Student: The target is a peptidase C39-like domain-containing protein from the Parcubacteria group.

Target sequence: MTLVRTNQGVSWIKWLLFYVAARLFDALWRINAPKADIELFLTSAFKDIYQSQEASFVPLQETPSSFESLHWHTFGFETKEEYEFWCVRLCGIACLKIVLNYFQIDLGANIATITKWCRLHGGYDVIADRGWTHRSLTAYLGHKGLKVSLGRLILWSMIIHNFRQNNVLIVSIKEGKGVNPLIGDGHLIVLVGASEASGERWVHYLDPAKPEKPFMNQASSMTWSDFLRLYRLRFIKVSNNN

Starting minibinder: MDRSRRRFRRLFEFLEDLNDSFFYKADDSDDDDDEADIQYYLYVLAAIIAFLIDPKNGSLFRRLIRRF

This is the structural model for those sequences.
């Protein structure tokens, strides 16, 4: 007999261990790090998006849930029904497209082609409908020649380190509000910047699910503290070894 | 000061290496690895605590307590 309460208890234990470790390490980092304001963004294109912070028309949003069904063939799907099924499930695939665009690899690949590839590699169980496996997403990026690894621990210093190396992070966060980020639905976003001024730390990101906010086709931001409360303990690190 | 920063960098590098995570190599579903996740974060926390209680790093522990 399997008890459902043990799964939720395990989720709390996992998150609490992460949160305590991250807070403790961040305190050590603040003691040992040089005092300097930080502003790091991936590529000038992402930096330009962040600097606007106002409504802009950025073509990096690949979540078509706000588009009319008339545009379904633009994403390469064969039928309207196929498009309507996938368009609300594309956050992981859209993150792949954002990363490929950043590294300027395979710019002609359409969303449906990437979706089909990841499905053929076990990426989505349409019956369970539990989202994209990170393994299939990493496999696709590796197939395109990128160096990819999966991780559990995110620290502020790690984000800074990765941005300085021009690595891209796809992170899993809680969708909506709640206390335990491991309970309920998850969502994938791409981290594109980090800044710290006046003691406040900010992460900057592209969220492929935000096309319904017409002035949100620019990078979004949240405090580091808010990020830690939303983080679902999984990320994908992508680097392009020149 | 330089020795303290060097020891802290080694802790950071250890945690980065742990993230390259041989625990992930055969994982088809992240949600199904509760035991591996708990073990992983226990190792992370143990490494941080071991760094803090190391007599060579005693001043960092005292400074951390004072931020209270």
């Amino acid at each position: 007999m399997t008890l459902v309460r043990t799964n939720q208890g395990v989720s709390w234990i996992k998150w609490l261990l992460f949160y305590v470790a991250a807070r403790l390490f961040d305190a050590l980092w603040r003691i040992n790090a040089p005092k300097a304001d930080i502003e790091l963004f991936l590529t000038s294109a992402f930096k330009d998006i962040y600097q606007s912070q106002e409504a802009s028309f950025v073509p990096l949003q690949e979540t078509p849930s706000s588009f009319e069904s008339l545009h379904w063939h633009t994403f390469g799907f064969e039928t309207k029904e196929e498009y309507e099924f996938w368009c609300v499930r594309l956050c992981g695939i859209a993150c792949l497209k954002i990363v490929l665009n950043y590294f300027q690899i395979d710019l002609g690949a359409n969303i449906a082609t990437i979706t089909k590839w990841c499905r053929l590699h076990g990426g989505y169980d349409v019956i369970a409908d539990r989202g994209w496996t990170h393994r299939s997403l990493t496999a696709y990026l590796g197939h395109k020649g990128l160096k990819v690894s999966l991780g559990r621990l995110i620290l502020w210093s790690m984000i800074i380190h990765n941005f300085r190396q021009n690595n891209v992070l796809i992170v899993s966060i809680k969708e909506g509000k709640g206390v335990n980020p491991l309970i309920g639905d998850g969502h994938l976003i791409v981290l594109v910047g980090a800044s710290e001024a006046s003691g406040e730390r900010w992460v900057h990101y592209l969220d492929p699910a935000k096309p319904e906010k017409p002035f949100m086709n620019q990078a979004s931001s949240m405090t580091w503290s808010d990020f830690l409360r939303l983080y679902r303990l999984r990320f994908i690190k992508v680097s392009n070894n020149n | 000061m330089d020795r303290s920063r060097r020891r802290f960098r080694r802790l950071f590098e250890f945690l980065e290496d742990l993230n390259d995570s041989f625990f992930y190599k055969a994982d088809d579903s992240d949600d199904d690895d509760d035991e591996a996740d708990i073990q992983y974060y226990l190792y992370v926390l143990a490494a941080i605590i071991a760094f803090l209680i190391d007599p060579k790093n005693g001043s960092l522990f005292r400074r951390l307590i004072r931020r209270f």

All structures and changes in binding here are computed predictions, unconfirmed by measurement.

The first candidate is Y40E. The binder's Y40, in helix 2, rests against target R152 and L153. What happens?

Tutor: Predicted binding is much weaker. E40 forms a salt bridge with R152 but leaves L153, and binder N19 loses its hydrogen bond to the R152 backbone. The charge pair probably cannot replace a broad ring covering this target loop.

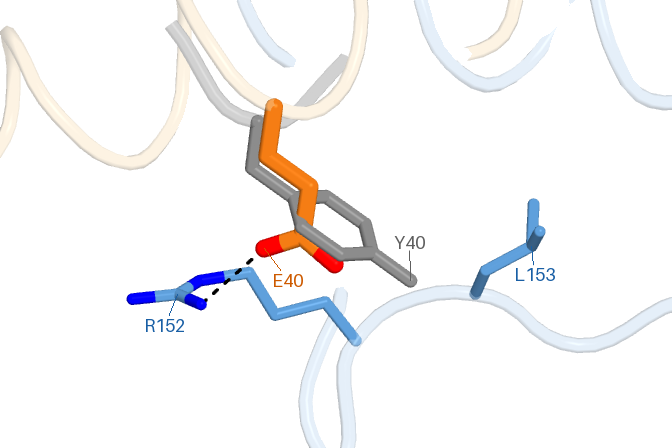
Y40E beside target R152 and L153, with the old side chain gray, the new one orange and target residues blue. In every panel, a dashed line is a polar contact in that particular model; the text follows the consensus of the predictions, so the two can differ.

Student: In helix 3, R63 touches target I31 and hydrogen-bonds to its backbone. What about R63M?

Tutor: The calculation has no real preference. M63 makes no lasting target contact, which suggests that the arginine's bond contributes little.

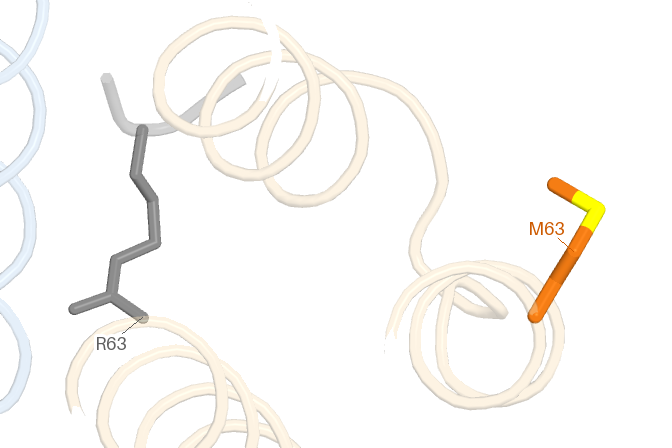
R63M, with the old binder overlaid on the new pose and no target residue close enough to draw.

Student: L42Q changes a helix 2 leucine that lies against target L17.

Tutor: The score is about level. Q42 still meets L17, perhaps through its nonpolar stem, so this site seems to tolerate a polar tip.

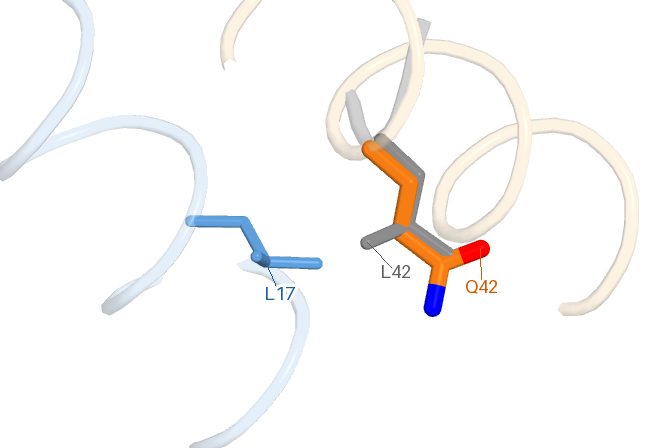
L42Q next to target L17.

Student: And D30A? D30, in the loop after helix 1, contacts and hydrogen-bonds to target H134.

Tutor: Predicted binding hardly changes. A30 instead sits against target R234 and bonds to it through its own backbone, so the loop can apparently settle in another way.

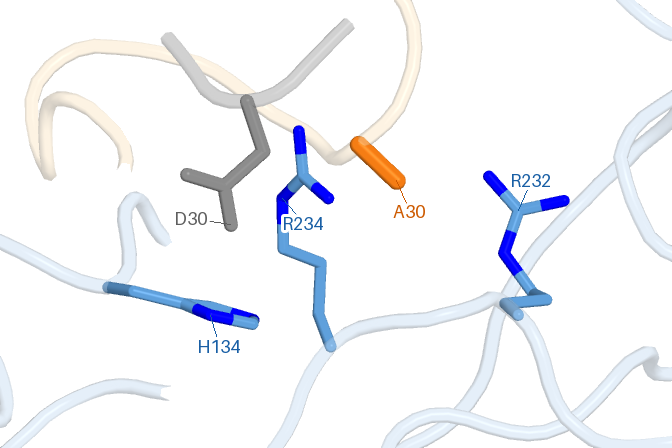
D30A with target H134, R232 and R234.

Student: F23, in the same loop, only grazes target R152. How does F23G fare?

Tutor: The modelled interface improves, and this becomes the working design. G23 itself only brushes target L150 and R152, but the binder's F22 backbone now hydrogen-bonds to R152, and its Y24 to target H134. Glycine allows backbone angles that other residues resist, which may help its neighbors fit.

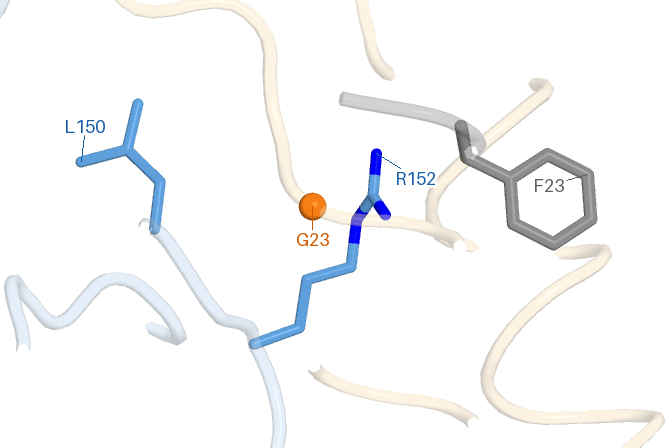
F23G near target L150 and R152, with the old binder overlaid on the new pose.

Student: Now R67A, where the helix 3 arginine leans on target I31.

Tutor: It is about as likely to bind, by the model, so the working design stands. A67 scarcely reaches I31, while binder L64 picks up target L28, possibly compensating.

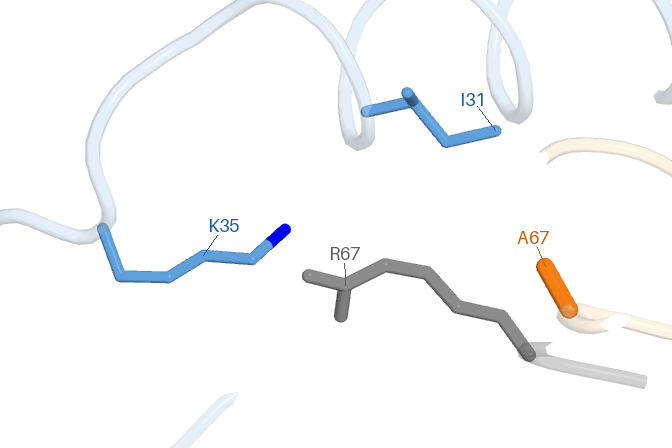
R67A with target I31 and K35.

Student: The loop residue S29 has no persistent contact with the target. What does S29R do?

Tutor: It is neither favored nor disfavored by the calculation. R29 reaches target R130 and T133, though bringing two positive charges together may cancel any benefit.

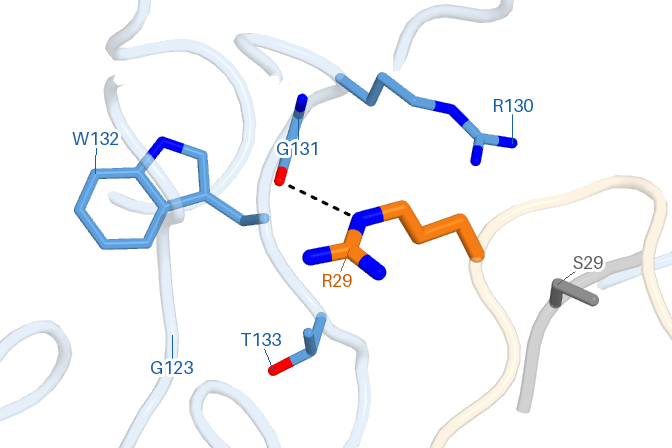
S29R with target G123, R130, G131, W132 and T133.

Student: L64A shortens a helix 3 residue that sits on target A27 and I31.

Tutor: The modelled interface is about as good as before. A64 contacts target L28 instead, and binder F68 gains target R23 and L24. The helix seems able to resettle around a smaller residue.

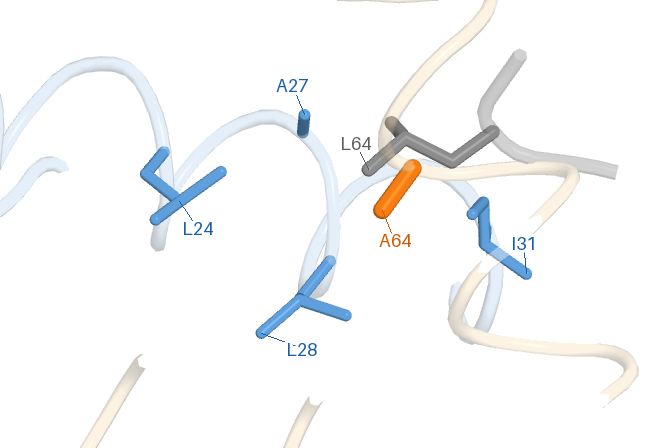
L64A among target L24, A27, L28 and I31.

Student: Next is S4Q+F12A+A26I+L52I. In helix 1, S4 has no stable contact in the working design, while F12 touches target F25, S157, M158 and H161. The loop's A26 meets target H134 and R135, and L52 in helix 2 meets target L28.

Tutor: This candidate is superior by the score and becomes the working design. Q4 hydrogen-bonds to target N32, A12 keeps only F25, I26 lightly touches target R135, T138 and V148, and I52 retains L28. Binder L15 and E16 gain target L155 and H161, respectively. Removing the ring may let helix 1 reseat, but no single substitution can be credited.

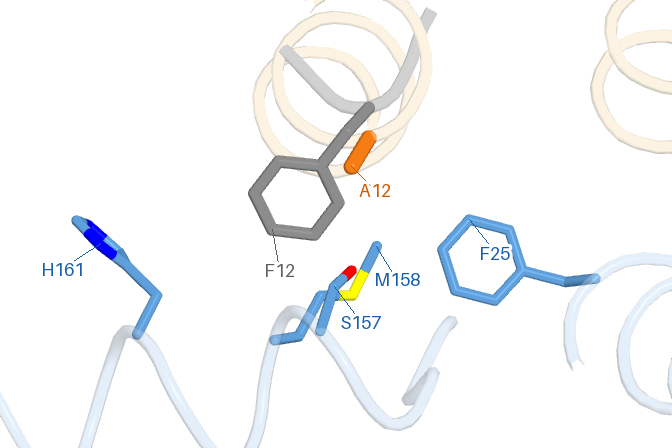
F12A with target F25, S157, M158 and H161.

Student: What about L64V? The leucine still contacts target A27 and I31.

Tutor: Predicted binding is stronger, so V64 joins the working design. It lies against target A27 and L28. Binder I52 gains target L24, R67 gains target A27, and the F68 backbone hydrogen-bonds to target R23. Valine may be small enough to let the helix settle while filling more space than alanine, although alanine was tried in an earlier background.

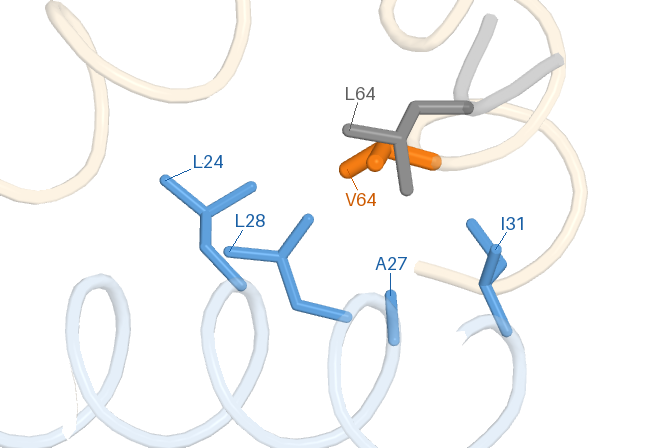
L64V among target L24, A27, L28 and I31.

Student: E16, in helix 1, rests on target M158 and H161. How does E16I compare?

Tutor: It is less likely to bind, by the model. I16 touches the same residues, so the local contacts do not explain the drop. Farther away, binder L45 loses target V20, and binder L60 and R63 lose target I31, hinting at a shifted pose.

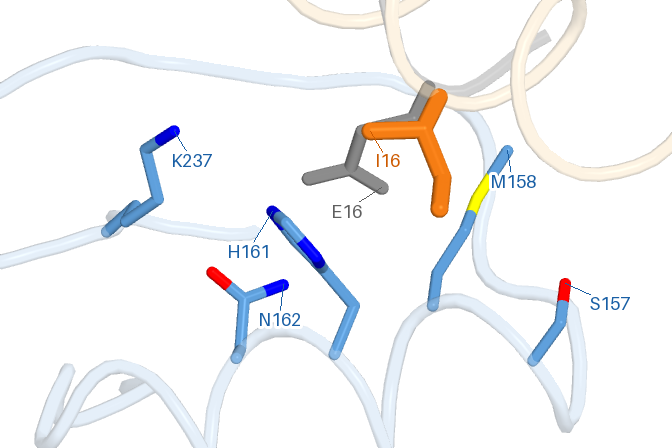
E16I with target S157, M158, H161, N162 and K237.

Student: L18M alters a helix 1 position with no regular target contact.

Tutor: The score stays much the same. M18 also stays clear of the target, so this exchange of hydrophobic residues presumably goes unfelt at the interface.

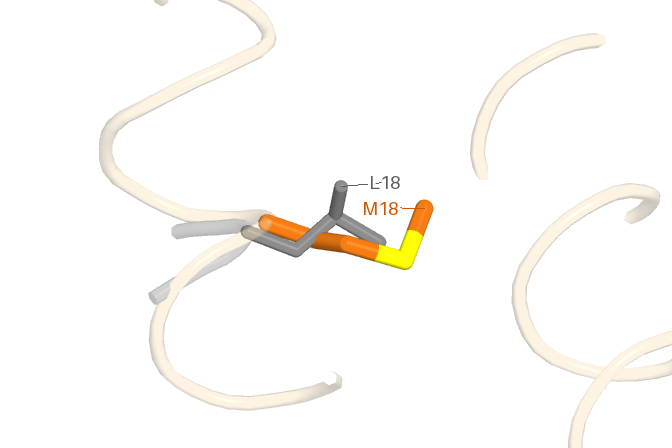
L18M, with no target residue close enough to draw.

Student: And D27A, where the loop aspartate just skims target R135?

Tutor: Predicted binding is essentially unchanged. A27 has no lasting contact, and the aspartate's glancing one was probably worth little.

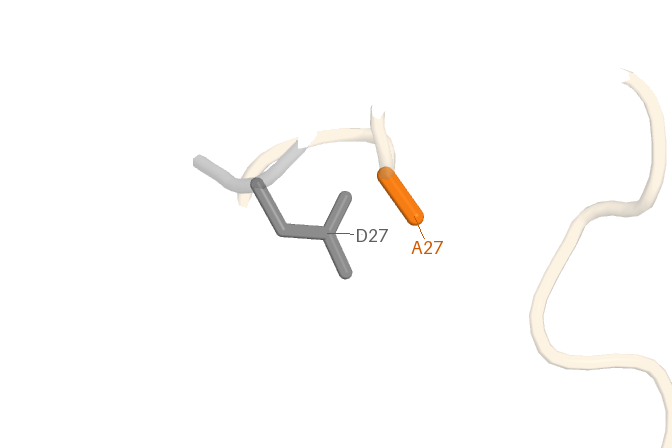
D27A, with no target residue near enough to show.

Student: N19 in helix 1 hydrogen-bonds to the backbone of target R152 and L153, and lies against L153 and F235. What follows from N19T?

Tutor: The modelled interface deteriorates. T19 loses those bonds and only grazes target L153, M158 and F235. Binder Y41 also lets go of R152, and binder D37 loses its salt bridge with target R234. Asparagine's amide can both donate and accept hydrogen bonds, and the shorter threonine likely cannot secure this backbone in the same way.

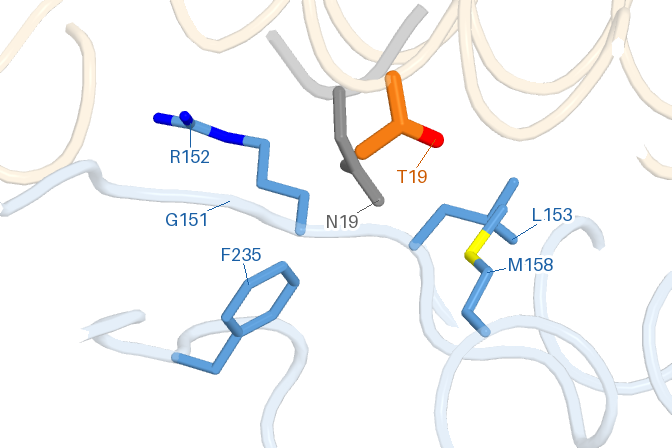
N19T with target G151, R152, L153, M158 and F235.

Student: L45, in helix 2, nestles against target V20 and A21. What about L45K?

Tutor: The calculation strongly disfavors it. K45 makes only faint contact with target L17 and V20, and binder V64 and R67 lose target A27. This hydrophobic face probably offers nothing to repay stripping water from a charged group.

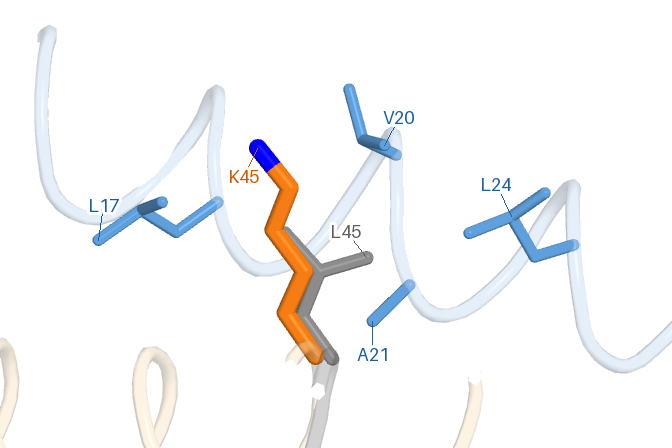
L45K with target L17, V20, A21 and L24.

Student: Consider D27E+I49L+I52V+L60Y. The loop's D27 skims target R135. In helix 2, I49 brushes target L24, and I52 contacts target L24 and L28. L60 in helix 3 rests on target I31.

Tutor: The combination is inferior by the score. E27 bonds to R135 through its own backbone, and L49 still only brushes L24. V52 keeps L28 but loses L24, and Y60 has no stable contact. Thinner hydrophobic packing is a plausible cause, though the substitutions cannot be judged separately.

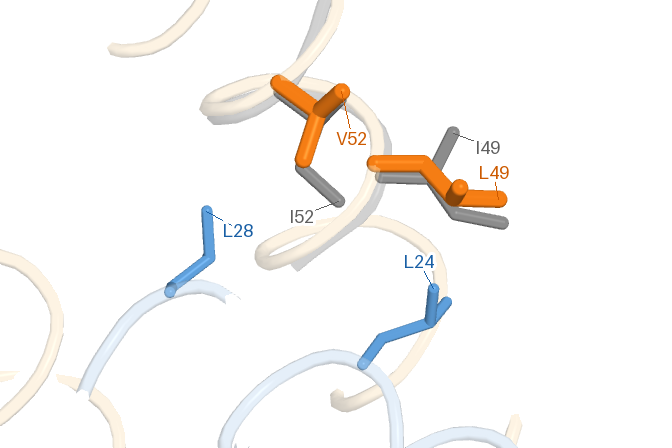
I52V and I49L beside target L24 and L28.

Student: F68, at the binder's C-terminus, touches target V20, R23 and L24, and its backbone hydrogen-bonds to R23. What does F68L give?

Tutor: It is roughly as likely to bind, by the model. L68 keeps R23 and L24 but gives up V20 and the hydrogen bond, suggesting that the ring is dispensable.

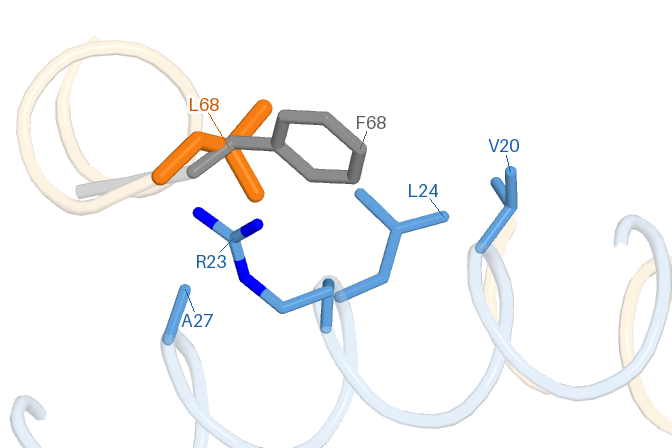
F68L with target V20, R23, L24 and A27.

Student: Which design comes out best overall?

Tutor: The working design carrying S4Q+F12A+F23G+A26I+L52I+L64V. Its predicted binding is much stronger than that of the start, and its interface is modelled with confidence.

Final sequence: MDRQRRRFRRLAEFLEDLNDSFGYKIDDSDDDDDEADIQYYLYVLAAIIAFIIDPKNGSLFRRVIRRF

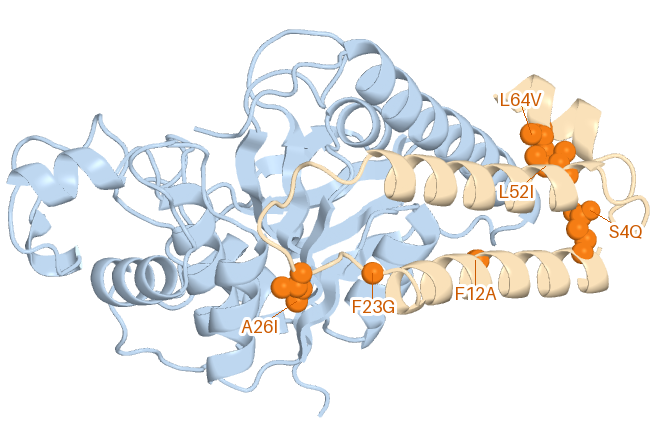
The final complex, with the target pale blue, the binder pale orange and side chains that differ from the start as orange spheres.

Student: So what does this target want from a binder?

Tutor: The predictions favor hydrophobic cover along the target's helical face from L17 to I31. Binder L45 is central there, joined by F8, I48 and I52, with a compact valine at 64. At the target's R152 and L153 loop, they favor the ring of binder Y40 and the hydrogen-bonding amide of binder N19. Binder Y41 and the salt bridges from binder D20, D34 and D37 to target lysines and arginines also appear in the modelled interface, though none was substituted.

Elsewhere on the binder, they favor glycine at 23 and glutamate over isoleucine at 16, while Q4, A12, I26 and I52 are supported only as a group. Positions 18, 27, 29, 30, 42, 63, 67 and 68 tolerate the single substitutions tried. Above all, the predictions argue against putting a charge in place of L45 or Y40, and also against giving up the bonds that N19 makes to the target's backbone.